# Designing a nanobody against a rhodanese domain protein

The target is a rhodanese domain-containing protein from Actinomycetota.

Target sequence: MKKVTTLTVVAISAIAMLTGCSSTNEAIKKVDPVKFSEVIAQPGVIILDVRTPEEFNAGHITNAININLEGSDFSSEVSKLDKNATVAVYCRSGNRSGVATDQMAEIGFTDMYDMQGGIVDWEAAGGPVVK

The binder is a nanobody, numbered sequentially along its chain.

Starting sequence: QVQLVESGGGSVQAGGSLRLSCAASGSISGFLFQGWYRQAPGKQRELVAAIRVLLGPKYADFVKGRFTISRDNAKNTVYLQMNSLKPEDTAVYYCKATKSRGSGSPERYAYWGQGTQVTVSS

Here is the predicted structure of the unmutated complex.
Amino acid sequence: MKKVTTLTVVAISAIAMLTGCSSTNEAIKKVDPVKFSEVIAQPGVIILDVRTPEEFNAGHITNAININLEGSDFSSEVSKLDKNATVAVYCRSGNRSGVATDQMAEIGFTDMYDMQGGIVDWEAAGGPVVK
Amino acid sequence: QVQLVESGGGSVQAGGSLRLSCAASGSISGFLFQGWYRQAPGKQRELVAAIRVLLGPKYADFVKGRFTISRDNAKNTVYLQMNSLKPEDTAVYYCKATKSRGSGSPERYAYWGQGTQVTVSS
Repeated sequence: MKKVTTLTVVAISAIAMLTGCSSTNEAIKKVDPVKFSEVIAQPGVIILDVRTPEEFNAGHITNAININLEGSDFSSEVSKLDKNATVAVYCRSGNRSGVATDQMAEIGFTDMYDMQGGIVDWEAAGGPVVK
Repeated sequence: QVQLVESGGGSVQAGGSLRLSCAASGSISGFLFQGWYRQAPGKQRELVAAIRVLLGPKYADFVKGRFTISRDNAKNTVYLQMNSLKPEDTAVYYCKATKSRGSGSPERYAYWGQGTQVTVSS
């Protein structure tokens, strides 16, 4: 009886290559300001500024909402957002938004963009800000 | 590490033209801003022209259409075409590039060339 398992080996090999990707969290895509600009132009994208209210009020990306990562209520406030939505997240320089997106992934967010270099790089790239 | 090397400076008569070049020795991937500044004797360094990756070219008001900034990505080079030069344009011209802070290093994010002299005689 020739139980030929050879045909399944080819398919398994392709799947194994996909599972070998370097991404540790597929919910989070780390992007530069150019890609971030493209993402936030799409309808339905939530733009999340995780800086302090003082930083936000001094200048932020148009239509961003502010939920302070360092606030005691960060987890409860982000939990009010639609976890199925695409969320484009930034901070000043990228450190806080990395922490924020990691926490949001644990809460159940599945489609996030983390802007590397934050609003500092955004402004250097010519990205607009409002007060 | 990135090094910026300027060339194309020199002396010209008023109304003349010069083309400045700023070649980067490394990849310009991750640069958000590339531009030209100038400094005349006794004055502060001032922006002349820049390319911003999200908005394209920006020019100082005093340029008034006389200068054009451009970029050749294949050569990692930024140019400043300077036409209708005036004695007031006499200065040392510096190129600058600002790299993404998202690179993570505490190193310098801005790179400057050593400067090239432009002299416009009347």

The site spans two helical stretches of the target, around P33–S37 and V120–A125, and nearby loops. All structures and effects here come from comparing computed predictions, with nothing measured. Each candidate is compared with the reference, the best design up to that point, beginning with the starting sequence.

## The binder's loops along the target helices

Problem: How does S100->Y, in CDR3, change affinity for the target?

Solution: It probably lowers it greatly. The binder's S100 hydrogen-bonds to target D121, whereas the tyrosine candidate has no reliable pose. The ring may be too bulky for a spot that suits a small hydroxyl.

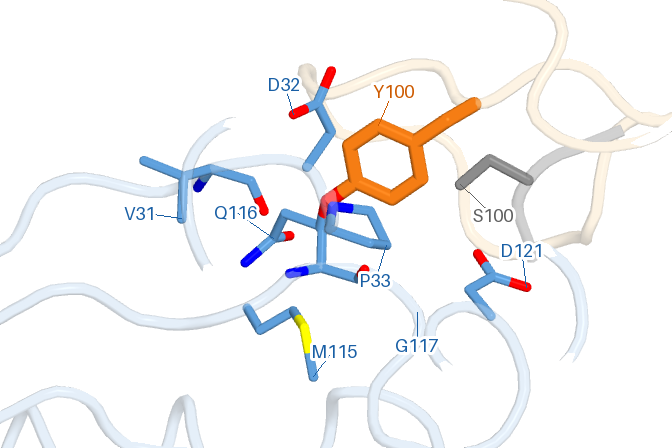
S100->Y near target D32, P33 and D121, with the old side chain gray, the new one orange and target residues blue. Dashes in these pictures mark polar contacts in a single prediction; the text follows the consensus of the predictions, so the two can differ.

Problem: Should V53->W, in CDR2, bind worse than the reference?

Solution: Yes, it is predicted to bind far worse. Valine rests against target V34 and A125, and its backbone hydrogen-bonds to that of A125. Tryptophan leaves the binder's placement uncertain, perhaps because it crowds this close approach.

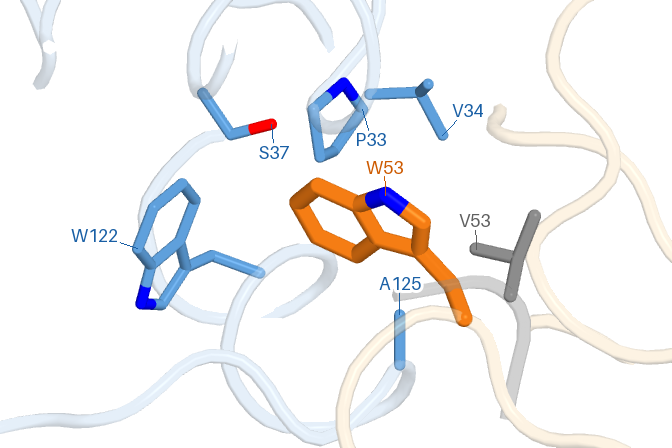
V53->W with target V34, S37 and A125.

Problem: Is S100->N beneficial, detrimental or neutral?

Solution: Detrimental, by prediction. Asparagine could in principle replace serine's hydrogen bond to target D121, yet no dependable pose emerges. Polarity alone seems insufficient here.

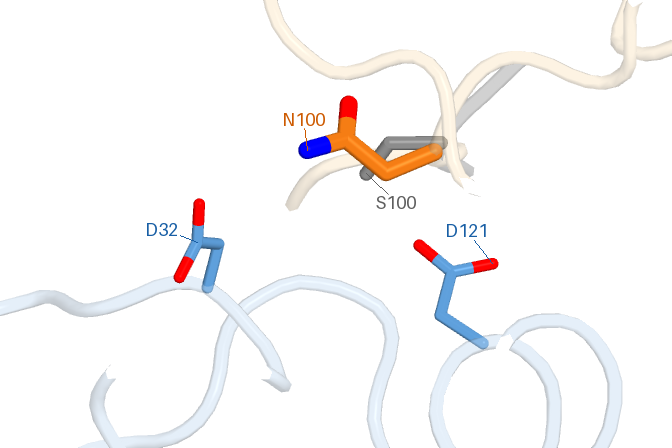
S100->N with target D32 and D121.

Problem: What does R101->W, in CDR3, do to affinity?

Solution: It probably lowers it. Arginine only grazes target D121, and with tryptophan the complex cannot be placed confidently. So slight a contact explains little, though a positive charge may help near this aspartate.

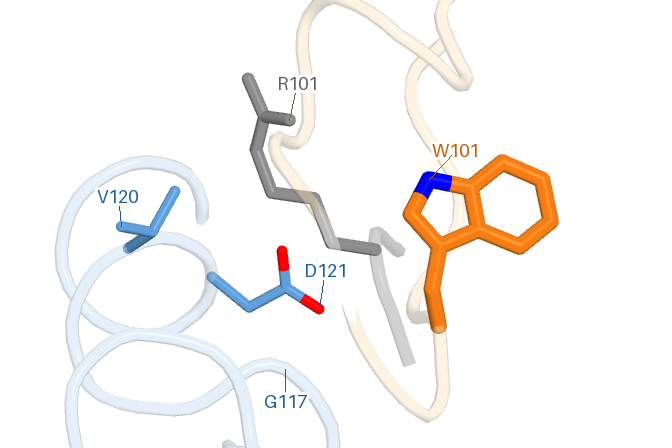
R101->W with target G117, V120 and D121.

Problem: Would L32->G, in CDR1, weaken binding?

Solution: Yes, a large loss is expected. The binder's leucine lies against target P33, D121, A124 and A125. Glycine has no side chain to cover that surface, which may be why its pose is unresolved.

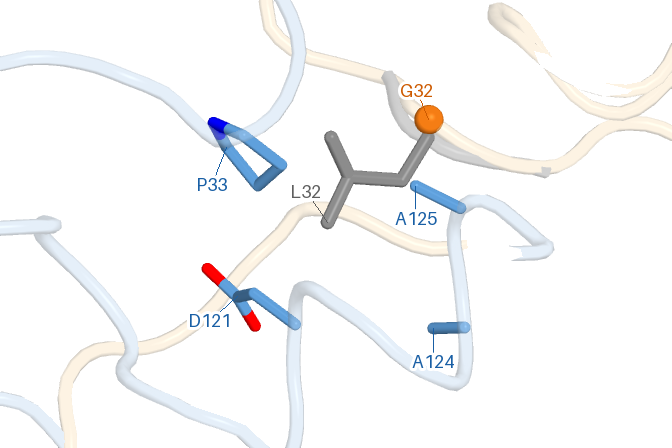
L32->G laid onto the reference pose, with target P33, D121, A124 and A125.

Problem: Which label fits L54->Q in CDR2: beneficial, detrimental or neutral?

Solution: Strongly detrimental in the model. Leucine contacts target P33, V34, W122, A125, G126 and G127, and forms a backbone hydrogen bond with A125. Glutamine yields no trustworthy pose, and its polar amide probably suits this nonpolar hollow poorly.

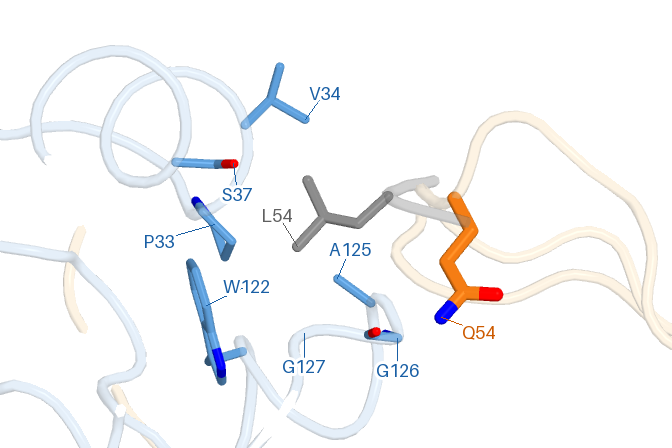
L54->Q laid onto the reference pose, with target P33, V34, W122 and A125.

Problem: How does L32->K change affinity?

Solution: It probably lowers it sharply. Lysine might seem a partner for target D121, but leucine's packing gives way to an uncertain pose. A charged tip is likely unwelcome beside target P33, A124 and A125.

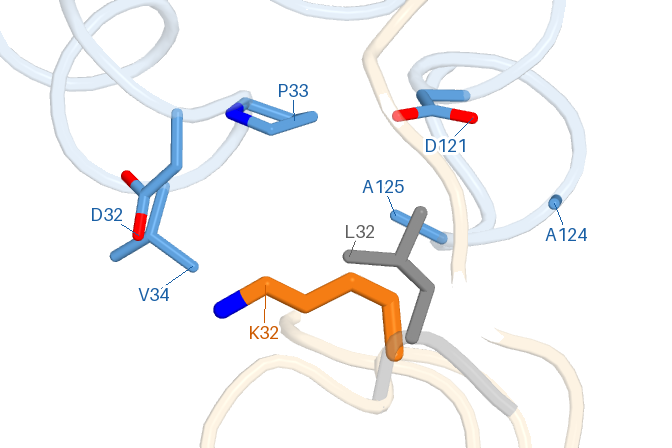
L32->K laid onto the reference pose, with target P33, D121, A124 and A125.

## CDR2 and the polar edge of the site

Problem: Should R52->Y, in CDR2, bind worse than the reference?

Solution: No, it is predicted to bind far better. Arginine packs only against target G126, while tyrosine covers both A125 and G126. A flat ring plausibly suits the exposed surface of these small residues better than a flexible, charged chain. This candidate becomes the reference.

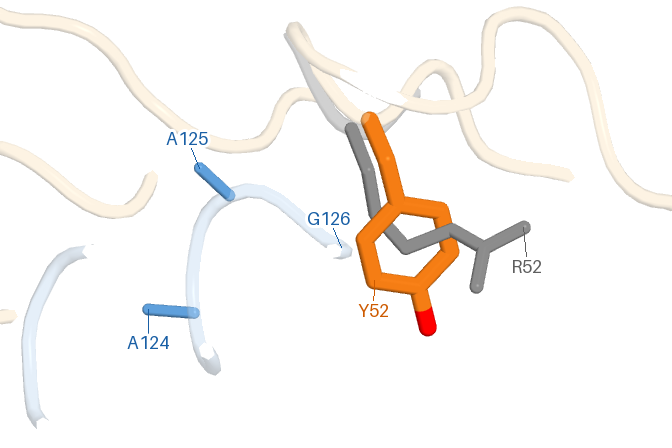
R52->Y with target A124, A125 and G126.

Problem: Is S100->K beneficial, detrimental or neutral?

Solution: It is predicted to be detrimental. Lysine trades the hydrogen bond to target D121 for a salt bridge with target D32, and the binder's L54 loses contact with target P33. The new charge pair apparently cannot repay those losses.

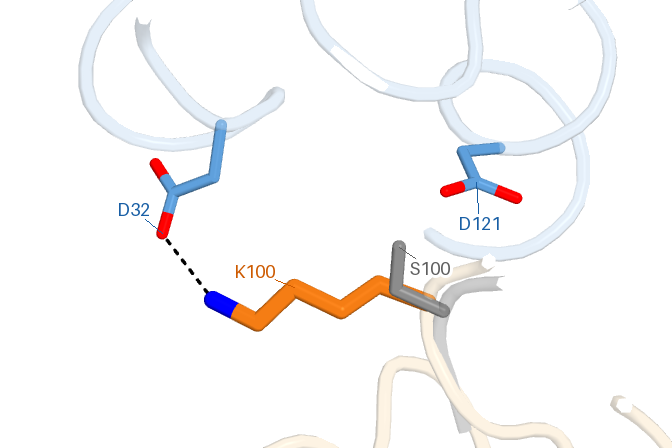
S100->K with target D32 and D121.

Problem: How does L54->I affect affinity?

Solution: It probably raises it. Isoleucine keeps leucine's nonpolar contacts and the backbone bond to target A125, and reaches target G127, which leucine no longer touches in the reference. Elsewhere, binder S103 gains a hydrogen bond to the backbone of target G117, while binder L32 loses contact with target P33. Isoleucine's branching may fit the hollow more closely. The reference now carries R52->Y + L54->I.

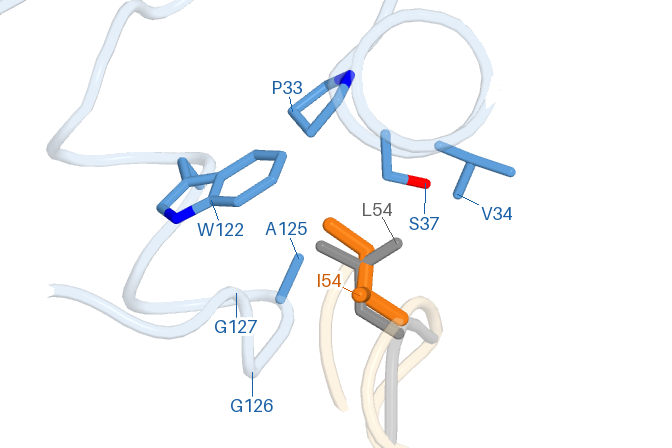
L54->I with target P33, V34, W122, A125 and G127.

## CDR3 and the neighbouring contacts

Problem: Would G102->Y, in CDR3, bind worse than the reference?

Solution: Yes, it is expected to. Glycine just brushes target G117, whereas tyrosine packs against Q116 and G117, and the backbone of binder R101 gains a hydrogen bond to target D121. However, binder S103 loses its packing on target Q116 and its hydrogen bonds to Q116 and G117. The ring seems to displace a more useful neighbour.

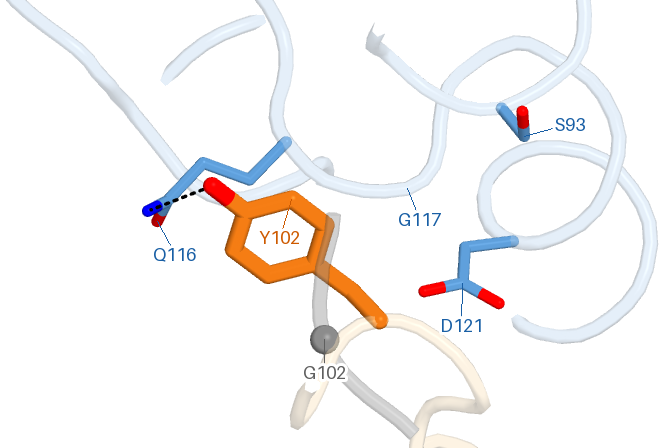
G102->Y with target S93, Q116, G117 and D121.

Problem: Is K99->R, in CDR3, beneficial, detrimental or neutral?

Solution: Detrimental, as modelled. Neither side chain touches the target consistently, yet binder S103 again loses its hold on target Q116 and G117. The effect is presumably indirect, through the loop's shape.

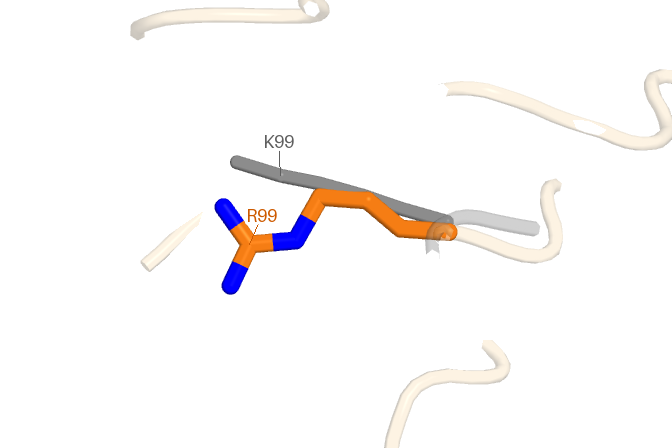
K99->R, with no target residue close enough to be drawn.

Problem: What does L32->I do to affinity?

Solution: It probably lowers it greatly. Both side chains contact target D121, A124 and A125, but the pose shifts. Binder R101 gains packing on target V120 and D121 and a backbone hydrogen bond to D121, while binder S103 loses target Q116 and G117. With the glycine and lysine results, this suggests that leucine's exact shape helps seat the binder.

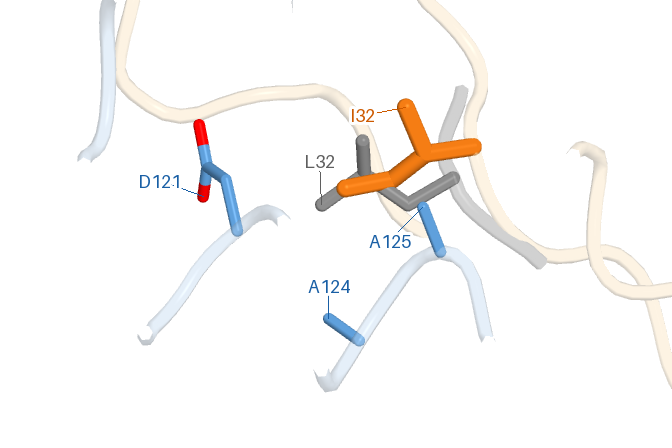
L32->I with target D121, A124 and A125.

Problem: Should R108->Y, in CDR3, bind worse than the reference?

Solution: Yes, weaker binding is predicted. Arginine rests on target A124, and tyrosine keeps that contact while adding V120. The contacts do not explain the decline, though losing a positive charge near target D121 might contribute.

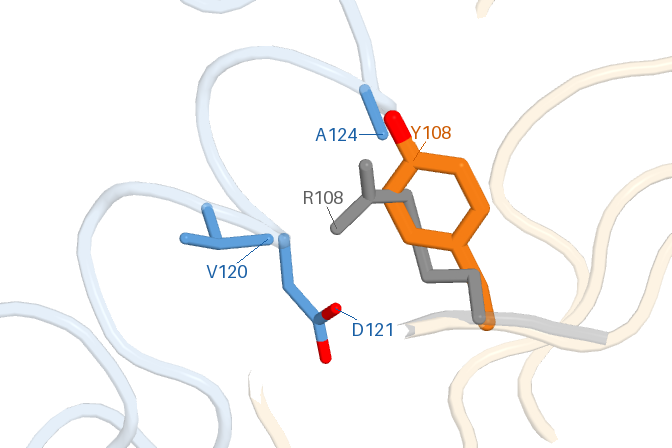
R108->Y with target V120, D121 and A124.

Problem: Which label fits I54->E: beneficial, detrimental or neutral?

Solution: Strongly detrimental, by prediction. Isoleucine fills the hollow around target P33, V34 and W122, while glutamate gives no settled pose. Burying a charge there is probably costly, in keeping with the glutamine result.

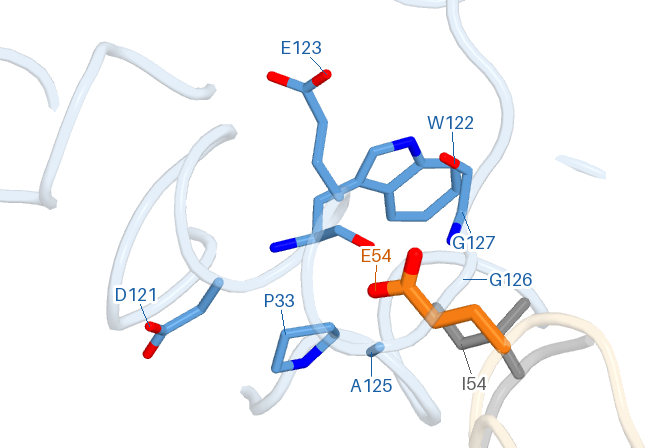
I54->E laid onto the reference pose, with target P33, W122, E123 and A125.

Problem: How does G104->A, in CDR3, change affinity?

Solution: It probably lowers it. Glycine forms a backbone-to-backbone hydrogen bond with target S93. Alanine makes no lasting contact, and binder S103 stops packing against target Q116. The loop may need a conformation that glycine adopts more easily.

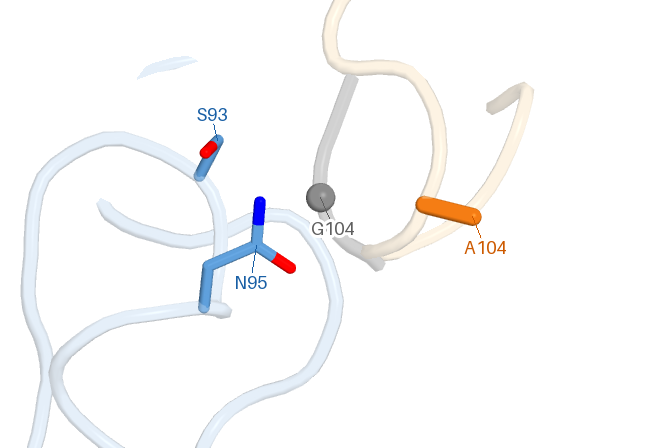
G104->A with target S93 and N95.

Problem: Would S100->E bind worse than the reference?

Solution: Yes, far worse in the model. Serine's hydrogen bond is replaced by a negative charge close to target D121, which probably repels it. The backbones of binder R101 and G102 gain hydrogen bonds to D121, but binder S103 loses its contacts with target Q116 and G117.

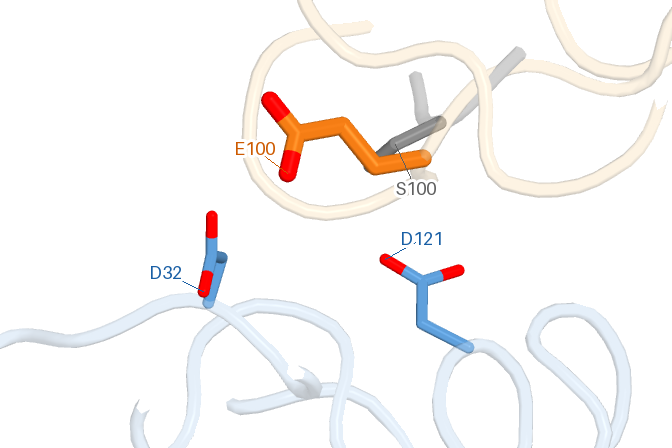
S100->E with target D32 and D121.

## What the target wants from a binder

The best design carries R52->Y + L54->I. It is predicted to bind far better than the starting nanobody, with moderate confidence in its modelled interface.

Final sequence: QVQLVESGGGSVQAGGSLRLSCAASGSISGFLFQGWYRQAPGKQRELVAAIYVILGPKYADFVKGRFTISRDNAKNTVYLQMNSLKPEDTAVYYCKATKSRGSGSPERYAYWGQGTQVTVSS

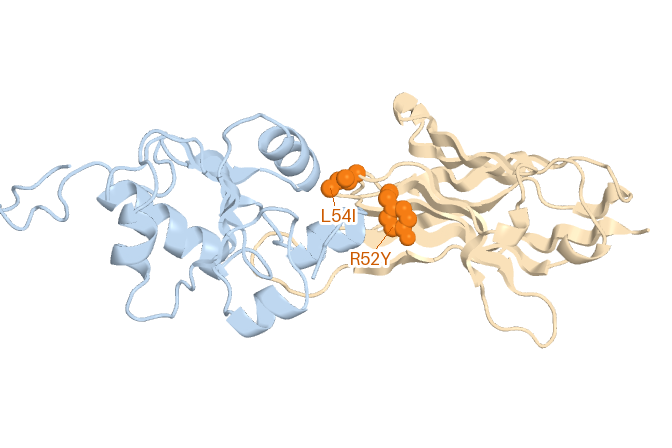
The final complex, with the target pale blue, the binder pale orange and the side chains that differ from the start as orange spheres.

The predictions favor a closely fitted, largely nonpolar core. The binder's I54 sits among target P33, V34, W122 and A125–G127, with V53 against target V34 and A125, and aromatic Y52 over target A125 and G126. Binder L32 covers target D121, A124 and A125. Shape appears to matter as much as hydrophobicity, since isoleucine is favored over leucine at binder position 54 but strongly disfavored at 32.

In CDR3, the predictions favor small residues that make hydrogen bonds: S100 to target D121, S103 to target Q116 and G117, and G104 to target S93. Serine outperforms every replacement tried at position 100. S103 is never substituted, so its importance is inferred from the poorer candidates that lose its contacts. Binder K99, R101 and R108 also fare better than their tested replacements.

The predictions argue against charged or polar side chains at binder positions 32 and 54, bulky rings at 53, 100 and 102, and a negative charge beside target D121. An added contact is no assurance of better predicted binding, especially when it costs CDR3 its existing hydrogen bonds.